Antibody Fv designs against a DUF5318 domain-containing protein

The target was a DUF5318 domain-containing protein from Actinomycetota.

Target sequence: MLATVDYTLAKRALLNDVRTGMTSWTDVCDAHPELMRAAKHVGESSRRDCPVCSKTKLRLVTYVYGDGLREENGRVWPLDVGLSMAADRPGSWCYVVEVCVECQWNHLSEAFVARAV

Starting Fv, numbered sequentially along each chain: VH: DVQLQESGPSLVKPSQTLSLTCSVTGDSVKYDLWSWIRKFPGNRLEYMGYVIHHLTILYNPSLKSRISITRDTSKNQYYLDLNSVTTEDTATYYCANFLPEYWGQGTLVTVSA VL: DIVLTQSPATLSVTPGNSVSLSCRASQSDVSNFHWYQQKSHESPRLLIKYATELASGIPSRFSGSGSGTDFTLSINSVETEDFGMYFCQQSSPDTATFGGGTKLEIK

Predicted structure:
């Protein structure tokens, strides 16, 4: 069974670098326009505030990679659509992304490999 | 046609930083998973890490204190920085996409005084 | 923390004969399992993806089988162009590992 990767520690380390000035906030608030559109329109609301701007709750979307995806491979999807696509294709890599629609913060929240059902 | 090409120094001194560039043509670096893999003398392959679009990077735990993988979407390139190298870092370095399916030609980097 | 053990380390074969290469995973239920070929002075080439699927452009004399912890790459009627190194690989979002390789050489 493939495990789910939790990115909380990596996120914390990056945010500490931003807080201490080792990394500029403009280098972490750089979500691609396609990611922003997906997060705004179909992203799932989470209960967590943006760790950079604190102005809104983070949105969740999914990247999916796998054989048989063709043009869909590596594109961003609404969370539930991405999970459904992965369920149909065992062995697909799924990356759940948190996005702030106000300041464009973005970071991996979790990742996993889809299992056969 | 997707093509990947490594570039950078072929000789690096111990304790320095090894910096390599992967130039990607035929696809956009912002829409795939992009990795670095190296092959040591003796034919052992090691997956070093990857970046997924402009998001978080995952590194091989054995390298995590020394490695940085970054990208520049305007140049359609991604990069490897490996700090504090030793002669044990002598290897052929490959850039590659997801799976991987597409590989660069590979570039031999020798670490010696 | 998955170790892939390939055997044999070296396999000598006369062209025209068939061979099987073994890869054993230290943990079961690996679903992202692939085989690569690397000839001298060339980059690795994907042969088999997801344990059994022939990659694009790969001759049908190559095939993959296996599940759980035991995986096999088979080459029917080895051709001179097939000599080189063969690597198995598994991957997940938090780790990716290669086997130590099998060298296929002319007898």

All structures and outcomes here were computed predictions, and none was measured at the bench.

1. The first design put phenylalanine in place of heavy-chain His54, which rested against target His32, and asparagine in place of light-chain Ser92, which grazed target Trp93. It was predicted to bind more tightly and became the baseline. Phe54 reached target Glu34 as well as His32, while Asn92 made only glancing contacts. The more hydrophobic ring may have suited this patch, though neither substitution was tested alone.

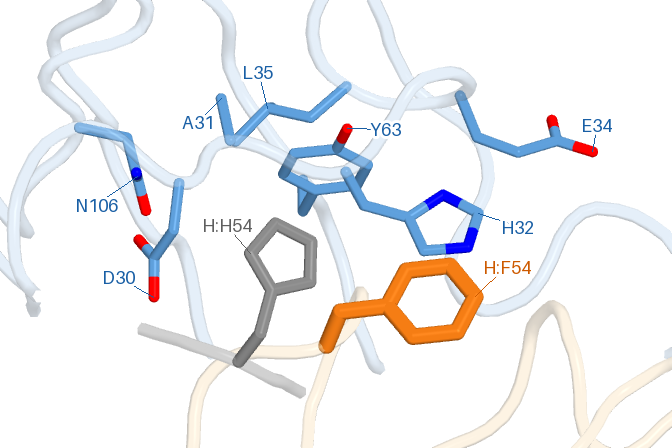
Phenylalanine (orange) in place of heavy-chain His54 (gray), with target residues including His32, Glu34 and Leu35 in blue. The close-ups each come from a single predicted structure, whose polar contacts are dashed; the discussion ignores those that don't recur across predictions.

2. Tryptophan went in place of heavy-chain Phe54, which touched target His32 and Glu34, and proline in place of light-chain Ser91, which touched target Trp93. The pair was predicted to impair binding severely and was dropped. Trp54 met target His32 and Leu35, and Pro91 added a backbone hydrogen bond to Trp93, but light-chain Asn32 lost its bond to target Gly91. Either the larger ring or the rigid proline could have disturbed neighboring contacts.

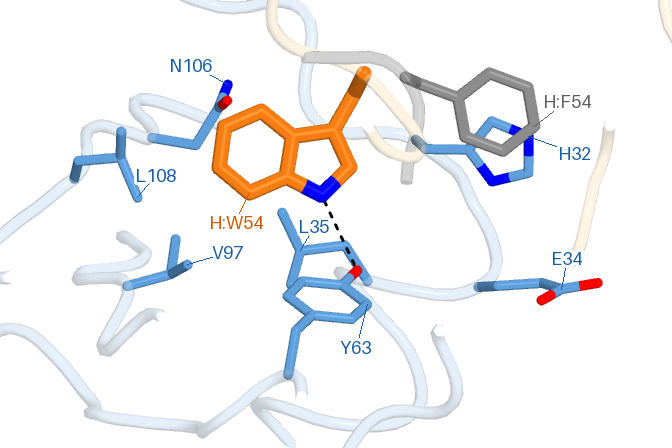
Tryptophan in place of heavy-chain Phe54, with target His32, Glu34 and Leu35.

3. This design had isoleucine in place of heavy-chain Tyr31, which lay against target Arg75, and threonine in place of heavy-chain Phe98, which covered target Tyr65, Gly66 and Trp93. It was expected to be a weaker binder, so the baseline stood. The Ile31 backbone hydrogen-bonded to target Asn73, but Thr98 found no lasting contact. Threonine was probably too small to replace a ring lying among aromatic side chains.

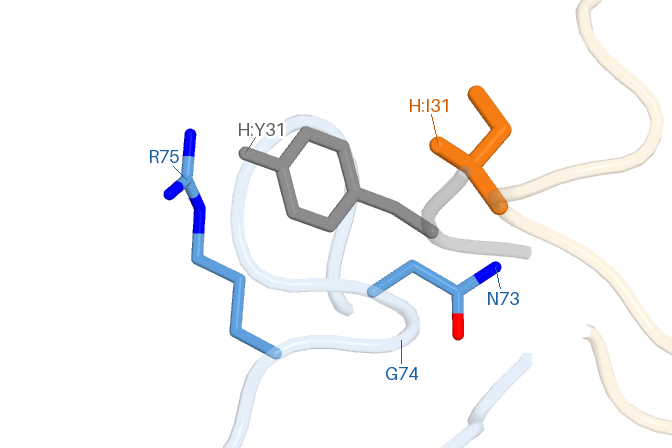
Isoleucine in place of heavy-chain Tyr31, with target Asn73, Gly74 and Arg75.

4. Leucine was tried in place of heavy-chain Ile52, which contacted target Tyr65 and Tyr95, with tyrosine in place of heavy-chain Phe54, beside target His32 and Glu34. These substitutions were expected to hurt and were not kept. Both new residues retained the same partners, so the contacts did not explain the result.

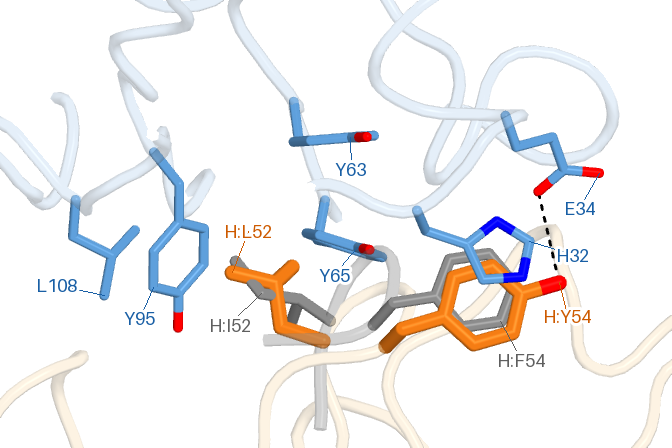
Tyrosine and leucine in place of heavy-chain Phe54 and Ile52, with target His32, Glu34, Tyr65 and Tyr95.

5. Arginine went in place of heavy-chain Tyr31, next to target Arg75, and methionine in place of heavy-chain Leu99, which had no consistent partner. The combination was predicted to improve binding and became the baseline. Arg31 hydrogen-bonded to the backbone of target Glu71, despite the nearby positive charge of Arg75, and Met99 reached target Asp67. Both long, flexible side chains seemed able to span gaps to this target loop.

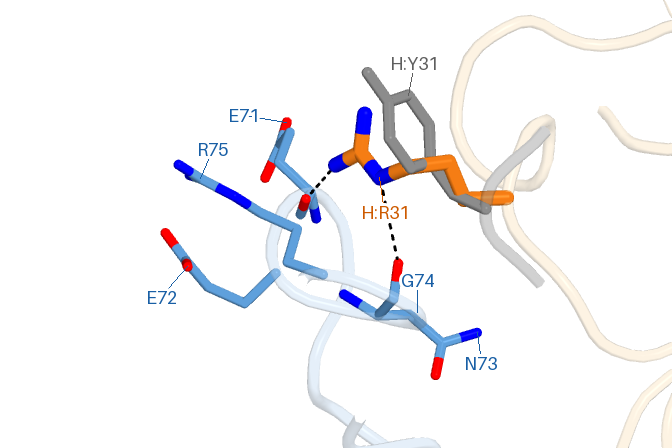
Arginine in place of heavy-chain Tyr31, with target Glu71, Asn73 and Arg75.

6. Threonines went in place of light-chain Ser31, which touched target Val113, and light-chain Asn32, which hydrogen-bonded to the backbone of target Gly91. They were predicted to be tolerated, with no clear gain, and the baseline stayed. Thr31 made backbone hydrogen bonds with target Ala116 and Val117, whereas Thr32 lost the Gly91 bond and two heavy-chain residues came off target Trp93. Gains and losses plausibly canceled.

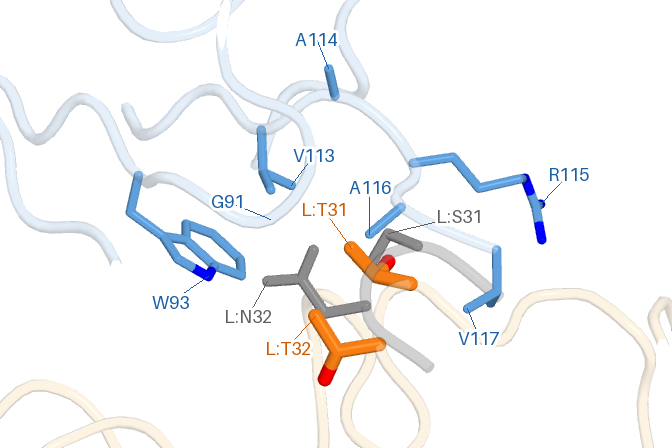
Threonines in place of light-chain Ser31 and Asn32, with target Gly91, Val113, Ala116 and Val117.

7. The sole substitution was alanine in place of heavy-chain Ile52, which sat against target Tyr65 and Tyr95. It was predicted to be advantageous and was carried forward. Ala52 only brushed Tyr65, and heavy-chain Tyr50 lost its hydrogen bond to Tyr95. However, heavy-chain Leu55 gained target Val97, and heavy-chain Ile57 gained target Tyr95 and Leu108. Removing bulk probably let the rest of the loop settle onto these hydrophobic strand residues.

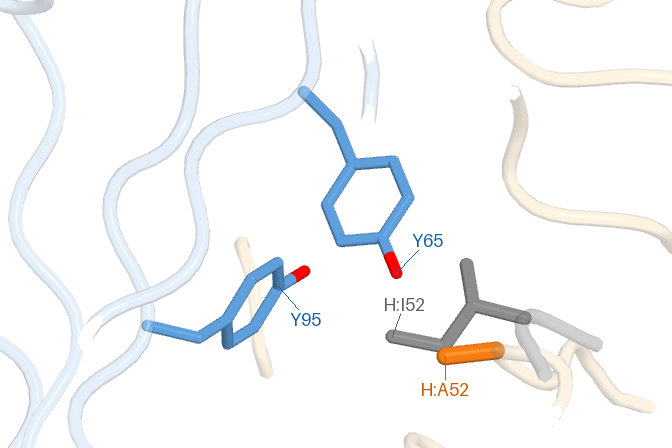
Alanine in place of heavy-chain Ile52, with target Tyr65 and Tyr95.

8. Tyrosine went in place of heavy-chain Asp32, which skimmed target Tyr65 and Asn73, and threonine in place of heavy-chain Ile57, which lay on target Tyr95 and Leu108. The design was predicted to bind far more weakly and was set aside. Tyr32 leaned on Asn73, but Thr57 had no stable partner. Losing isoleucine's hydrophobic contact was a likely cost, although the tyrosine may have contributed.

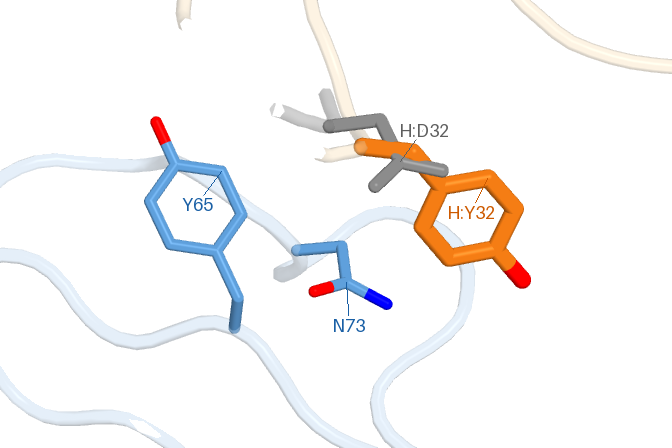
Tyrosine in place of heavy-chain Asp32, with target Tyr65 and Asn73.

9. Tryptophan was tried in place of light-chain Tyr50, which hydrogen-bonded to target Asp67 and lay against target Pro90 and Gly91. This was predicted to be highly damaging, and tyrosine stayed. Trp50 touched target Asp67 and Ala116, but the hydrogen bond and the Pro90 and Gly91 contacts were gone. The site apparently suited tyrosine's smaller ring and its hydroxyl, a good donor to a carboxylate.

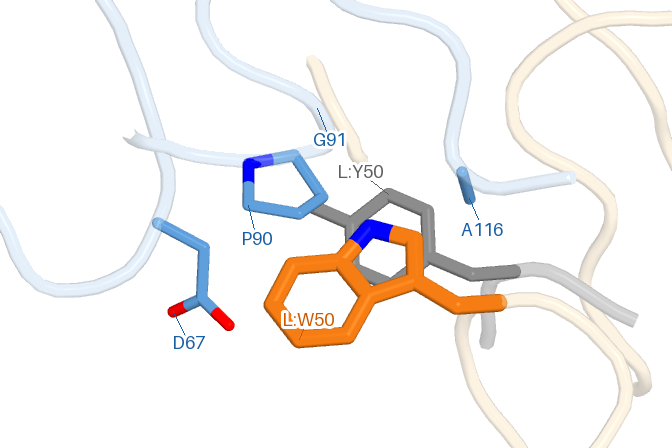
Tryptophan in place of light-chain Tyr50, with target Asp67, Pro90, Gly91 and Ala116.

10. This design put tyrosine in place of heavy-chain Phe54, by then nestled among target His32, Leu35, Tyr63 and Val97, and leucine in place of light-chain Asp94, beside target Val5. It was expected to be a much weaker binder and was dropped. Leu94 kept Val5, while Tyr54 hydrogen-bonded to target Glu34 and left Leu35, Tyr63 and Val97. A hydroxyl may fit that hydrophobic patch poorly, consistent with design 4, though neither design isolated it.

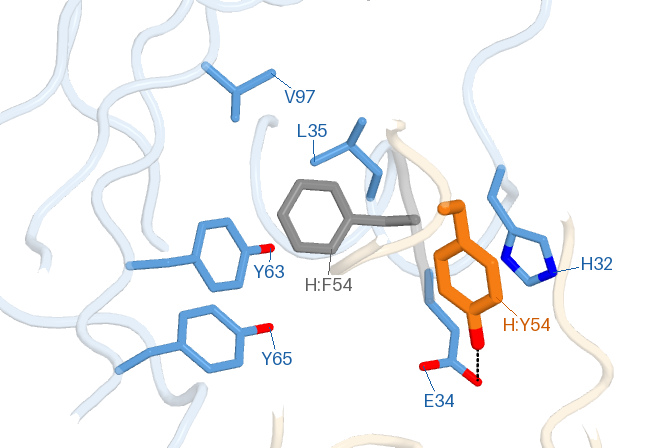
Tyrosine in place of heavy-chain Phe54, with target His32, Glu34, Leu35, Tyr63 and Val97.

11. Histidine went in place of light-chain Ser31, on target Val113, and tyrosine in place of light-chain Asn32, on target Trp93. The pair was expected to hurt greatly, leaving the baseline unchanged. His31 added target Ala3, and Tyr32 hydrogen-bonded to target Gly91 and Trp93, yet heavy-chain Lys30 and Met99 lost target Glu34 and Asp67, respectively. Extra bulk on the light chain may have unseated the heavy chain.

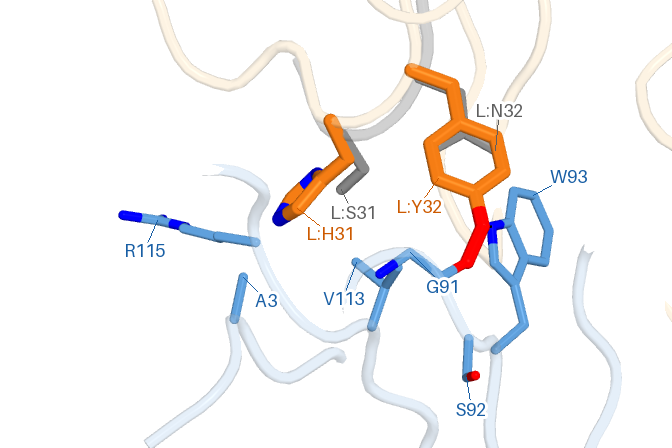
Histidine and tyrosine in place of light-chain Ser31 and Asn32, with target Ala3, Gly91, Trp93 and Val113.

12. Tyrosine in place of light-chain Asp29, which grazed target Arg115, came with arginine in place of light-chain Asn92, which grazed target Trp93. They were predicted to impair binding sharply and were discarded. Tyr29 made no lasting contact, while Arg92 pressed against target Val5 and Trp93. The Fv shifted, and heavy-chain Phe54 lost target Leu35 and Val97, perhaps the price of accommodating the long arginine.

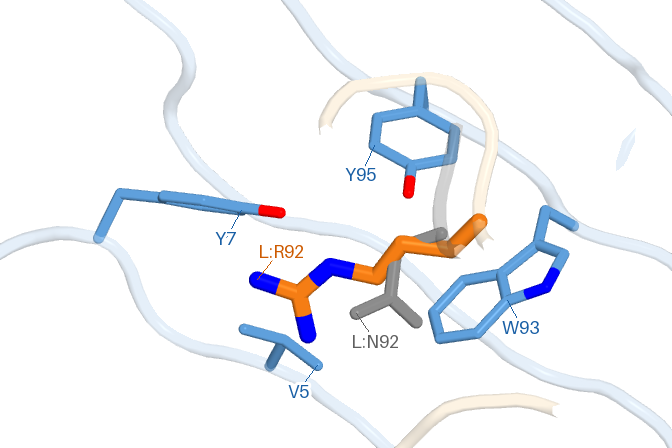
Arginine in place of light-chain Asn92, with the earlier binder overlaid on the new pose beside target Val5, Tyr7, Trp93 and Tyr95.

13. Glycine went in place of light-chain Ser31, which contacted target Val113, and threonine in place of light-chain Asn32, which contacted target Trp93. Predicted binding was essentially unchanged, and the baseline was retained. Gly31 only skimmed target residues 114 to 116, while Thr32 preserved the Trp93 contact. Together with designs 6 and 11, this suggested that the two positions accepted various small residues.

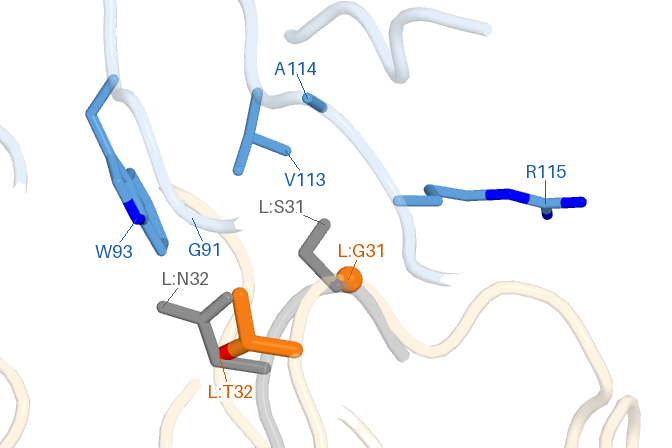
Glycine and threonine in place of light-chain Ser31 and Asn32, with target Trp93, Val113, Ala114 and Arg115.

14. Tyrosine returned in place of heavy-chain Arg31, which lay against target Glu71 and hydrogen-bonded to its backbone. The design was predicted to bind much more weakly, so arginine remained. Tyr31 kept a backbone hydrogen bond to target Asn73 and touched target Arg75, but lost Glu71. This single substitution suggested that arginine's reach to Glu71 mattered in its own right.

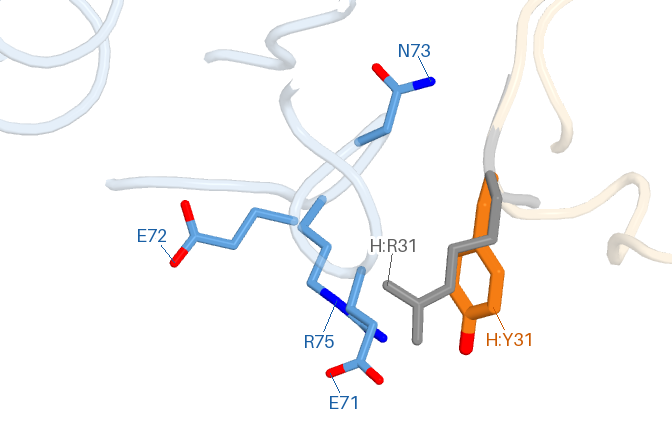
Tyrosine in place of heavy-chain Arg31, with target Glu71, Asn73 and Arg75.

15. Isoleucine went in place of light-chain Asp29, which brushed target Arg115, and the original serine in place of light-chain Asn92, which brushed target Trp93. The substitutions were expected to help and formed the new baseline. Ile29 and Ser92 made only faint contact with target Ala116 and Trp93, respectively, but the backbone of light-chain Pro93 gained a hydrogen bond to target Tyr7. The benefit may have come indirectly, through loop shape.

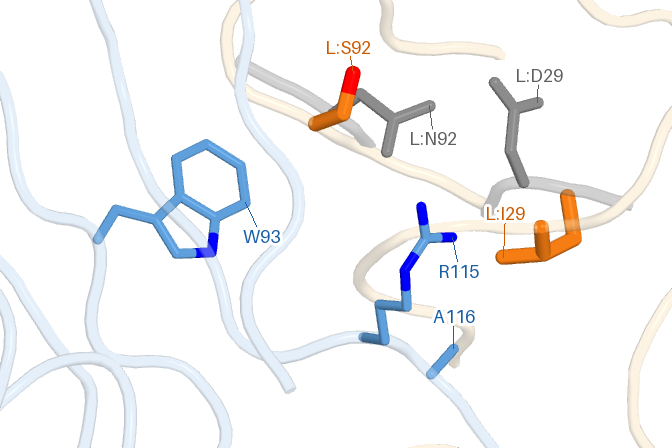
Isoleucine and serine in place of light-chain Asp29 and Asn92, with target Trp93, Arg115 and Ala116.

16. This design had isoleucine in place of light-chain Ser31, on target Val113, and alanine in place of light-chain Pro93, which fitted among target Val5, Trp93, Tyr95, Ala111 and Val113. It was predicted to be damaging and was not adopted. Ile31 found target Pro90, Gly91, Arg115 and Ala116, but Ala93 kept only Val5, Trp93 and the backbone bond to target Tyr7. Alanine probably underfilled the site, though isoleucine's bulk could also have mattered.

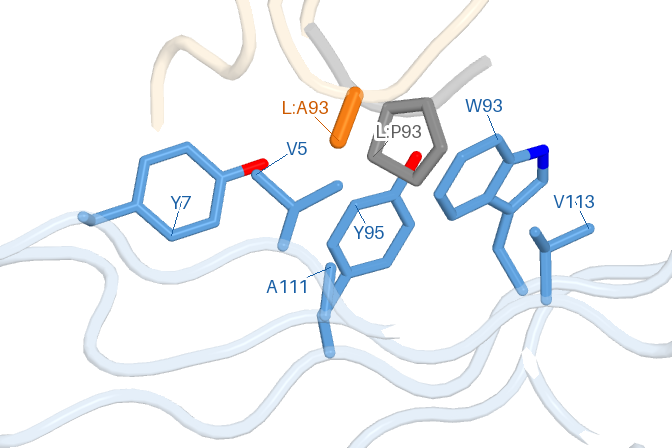
Alanine in place of light-chain Pro93, with target Val5, Trp93, Tyr95, Ala111 and Val113.

17. Methionines went in place of heavy-chain Ala52, which touched target Tyr65, and light-chain Pro93, which occupied the hydrophobic site just described. The result was expected to be a weaker binder, and the baseline held. Met52 added target Tyr95, while Met93 lost target Tyr95, Val113 and the Tyr7 bond. A flexible chain seemed a poor substitute for proline's compact ring, and renewed bulk at heavy-chain position 52 may have added to the cost.

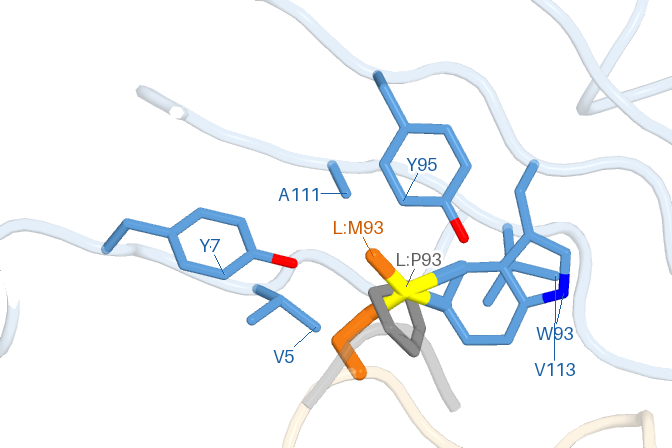
Methionine in place of light-chain Pro93, with target Val5, Tyr7, Trp93, Tyr95 and Val113.

18. Phenylalanine went in place of heavy-chain Tyr50 and glycine in place of light-chain Ser91, both of which rested on target Trp93. The pair was predicted to impair binding greatly and was dropped. Phe50 had no consistent contact, Gly91 scarcely reached Trp93, and heavy-chain Phe54 lost target Leu35 and Val97. Looser packing around Trp93 may have spread across the interface, with neither substitution separable as the cause.

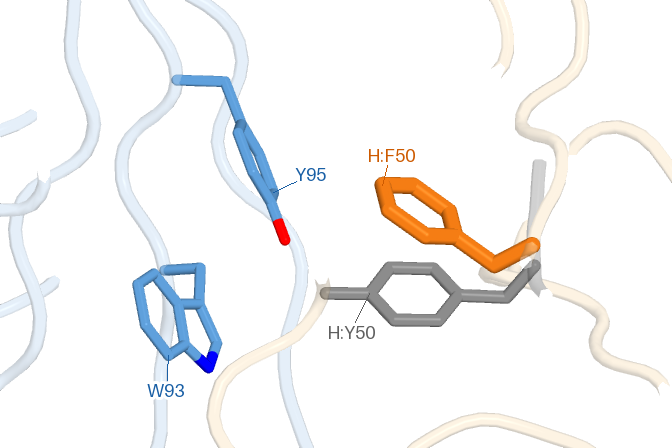
Phenylalanine in place of heavy-chain Tyr50, with target Trp93 and Tyr95.

Design 15 was the best overall and was predicted to bind far more tightly than the start, with a confidently modeled interface. It differed from the start by heavy-chain Arg31, Ala52, Phe54 and Met99 and light-chain Ile29.

Final Fv: VH: DVQLQESGPSLVKPSQTLSLTCSVTGDSVKRDLWSWIRKFPGNRLEYMGYVAHFLTILYNPSLKSRISITRDTSKNQYYLDLNSVTTEDTATYYCANFMPEYWGQGTLVTVSA VL: DIVLTQSPATLSVTPGNSVSLSCRASQSIVSNFHWYQQKSHESPRLLIKYATELASGIPSRFSGSGSGTDFTLSINSVETEDFGMYFCQQSSPDTATFGGGTKLEIK

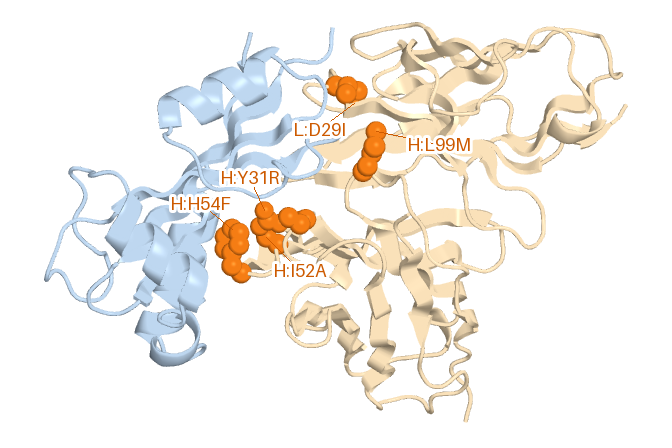
The final complex, with the target pale blue, the binder pale orange and side chains that differ from the start as orange spheres.

The predictions favored close hydrophobic packing over the target's strands, centered on Tyr65, Trp93 and Tyr95. Target Trp93 was surrounded by heavy-chain Tyr50 and Phe98 and light-chain Asn32, Ser91 and Pro93, with the proline also covering the neighboring strands. On the heavy chain, the preferred arrangement was a small residue at 52, phenylalanine at 54 against target Leu35, Tyr63 and Val97, and aliphatic side chains at 33, 55 and 57.

Around that core, the predictions favored arginine at heavy-chain 31, by target Glu71 and Asn73, and tyrosine at light-chain 50, hydrogen-bonded to target Asp67. These two and heavy-chain Ala52 had support from single substitutions, whereas the other preferences rested on paired substitutions or contacts alone. Heavy-chain Lys30 and light-chain Lys49 completed the rim with salt bridges to target Glu34 and Asp67, respectively.

The predictions disfavored designs that enlarged heavy-chain Phe54 or light-chain Tyr50, put threonine at heavy-chain 57 or 98, replaced light-chain Ser91 or Pro93, or added bulky residues at light-chain 31, 32 or 92. New local contacts often failed to improve predicted binding when established contacts elsewhere were lost.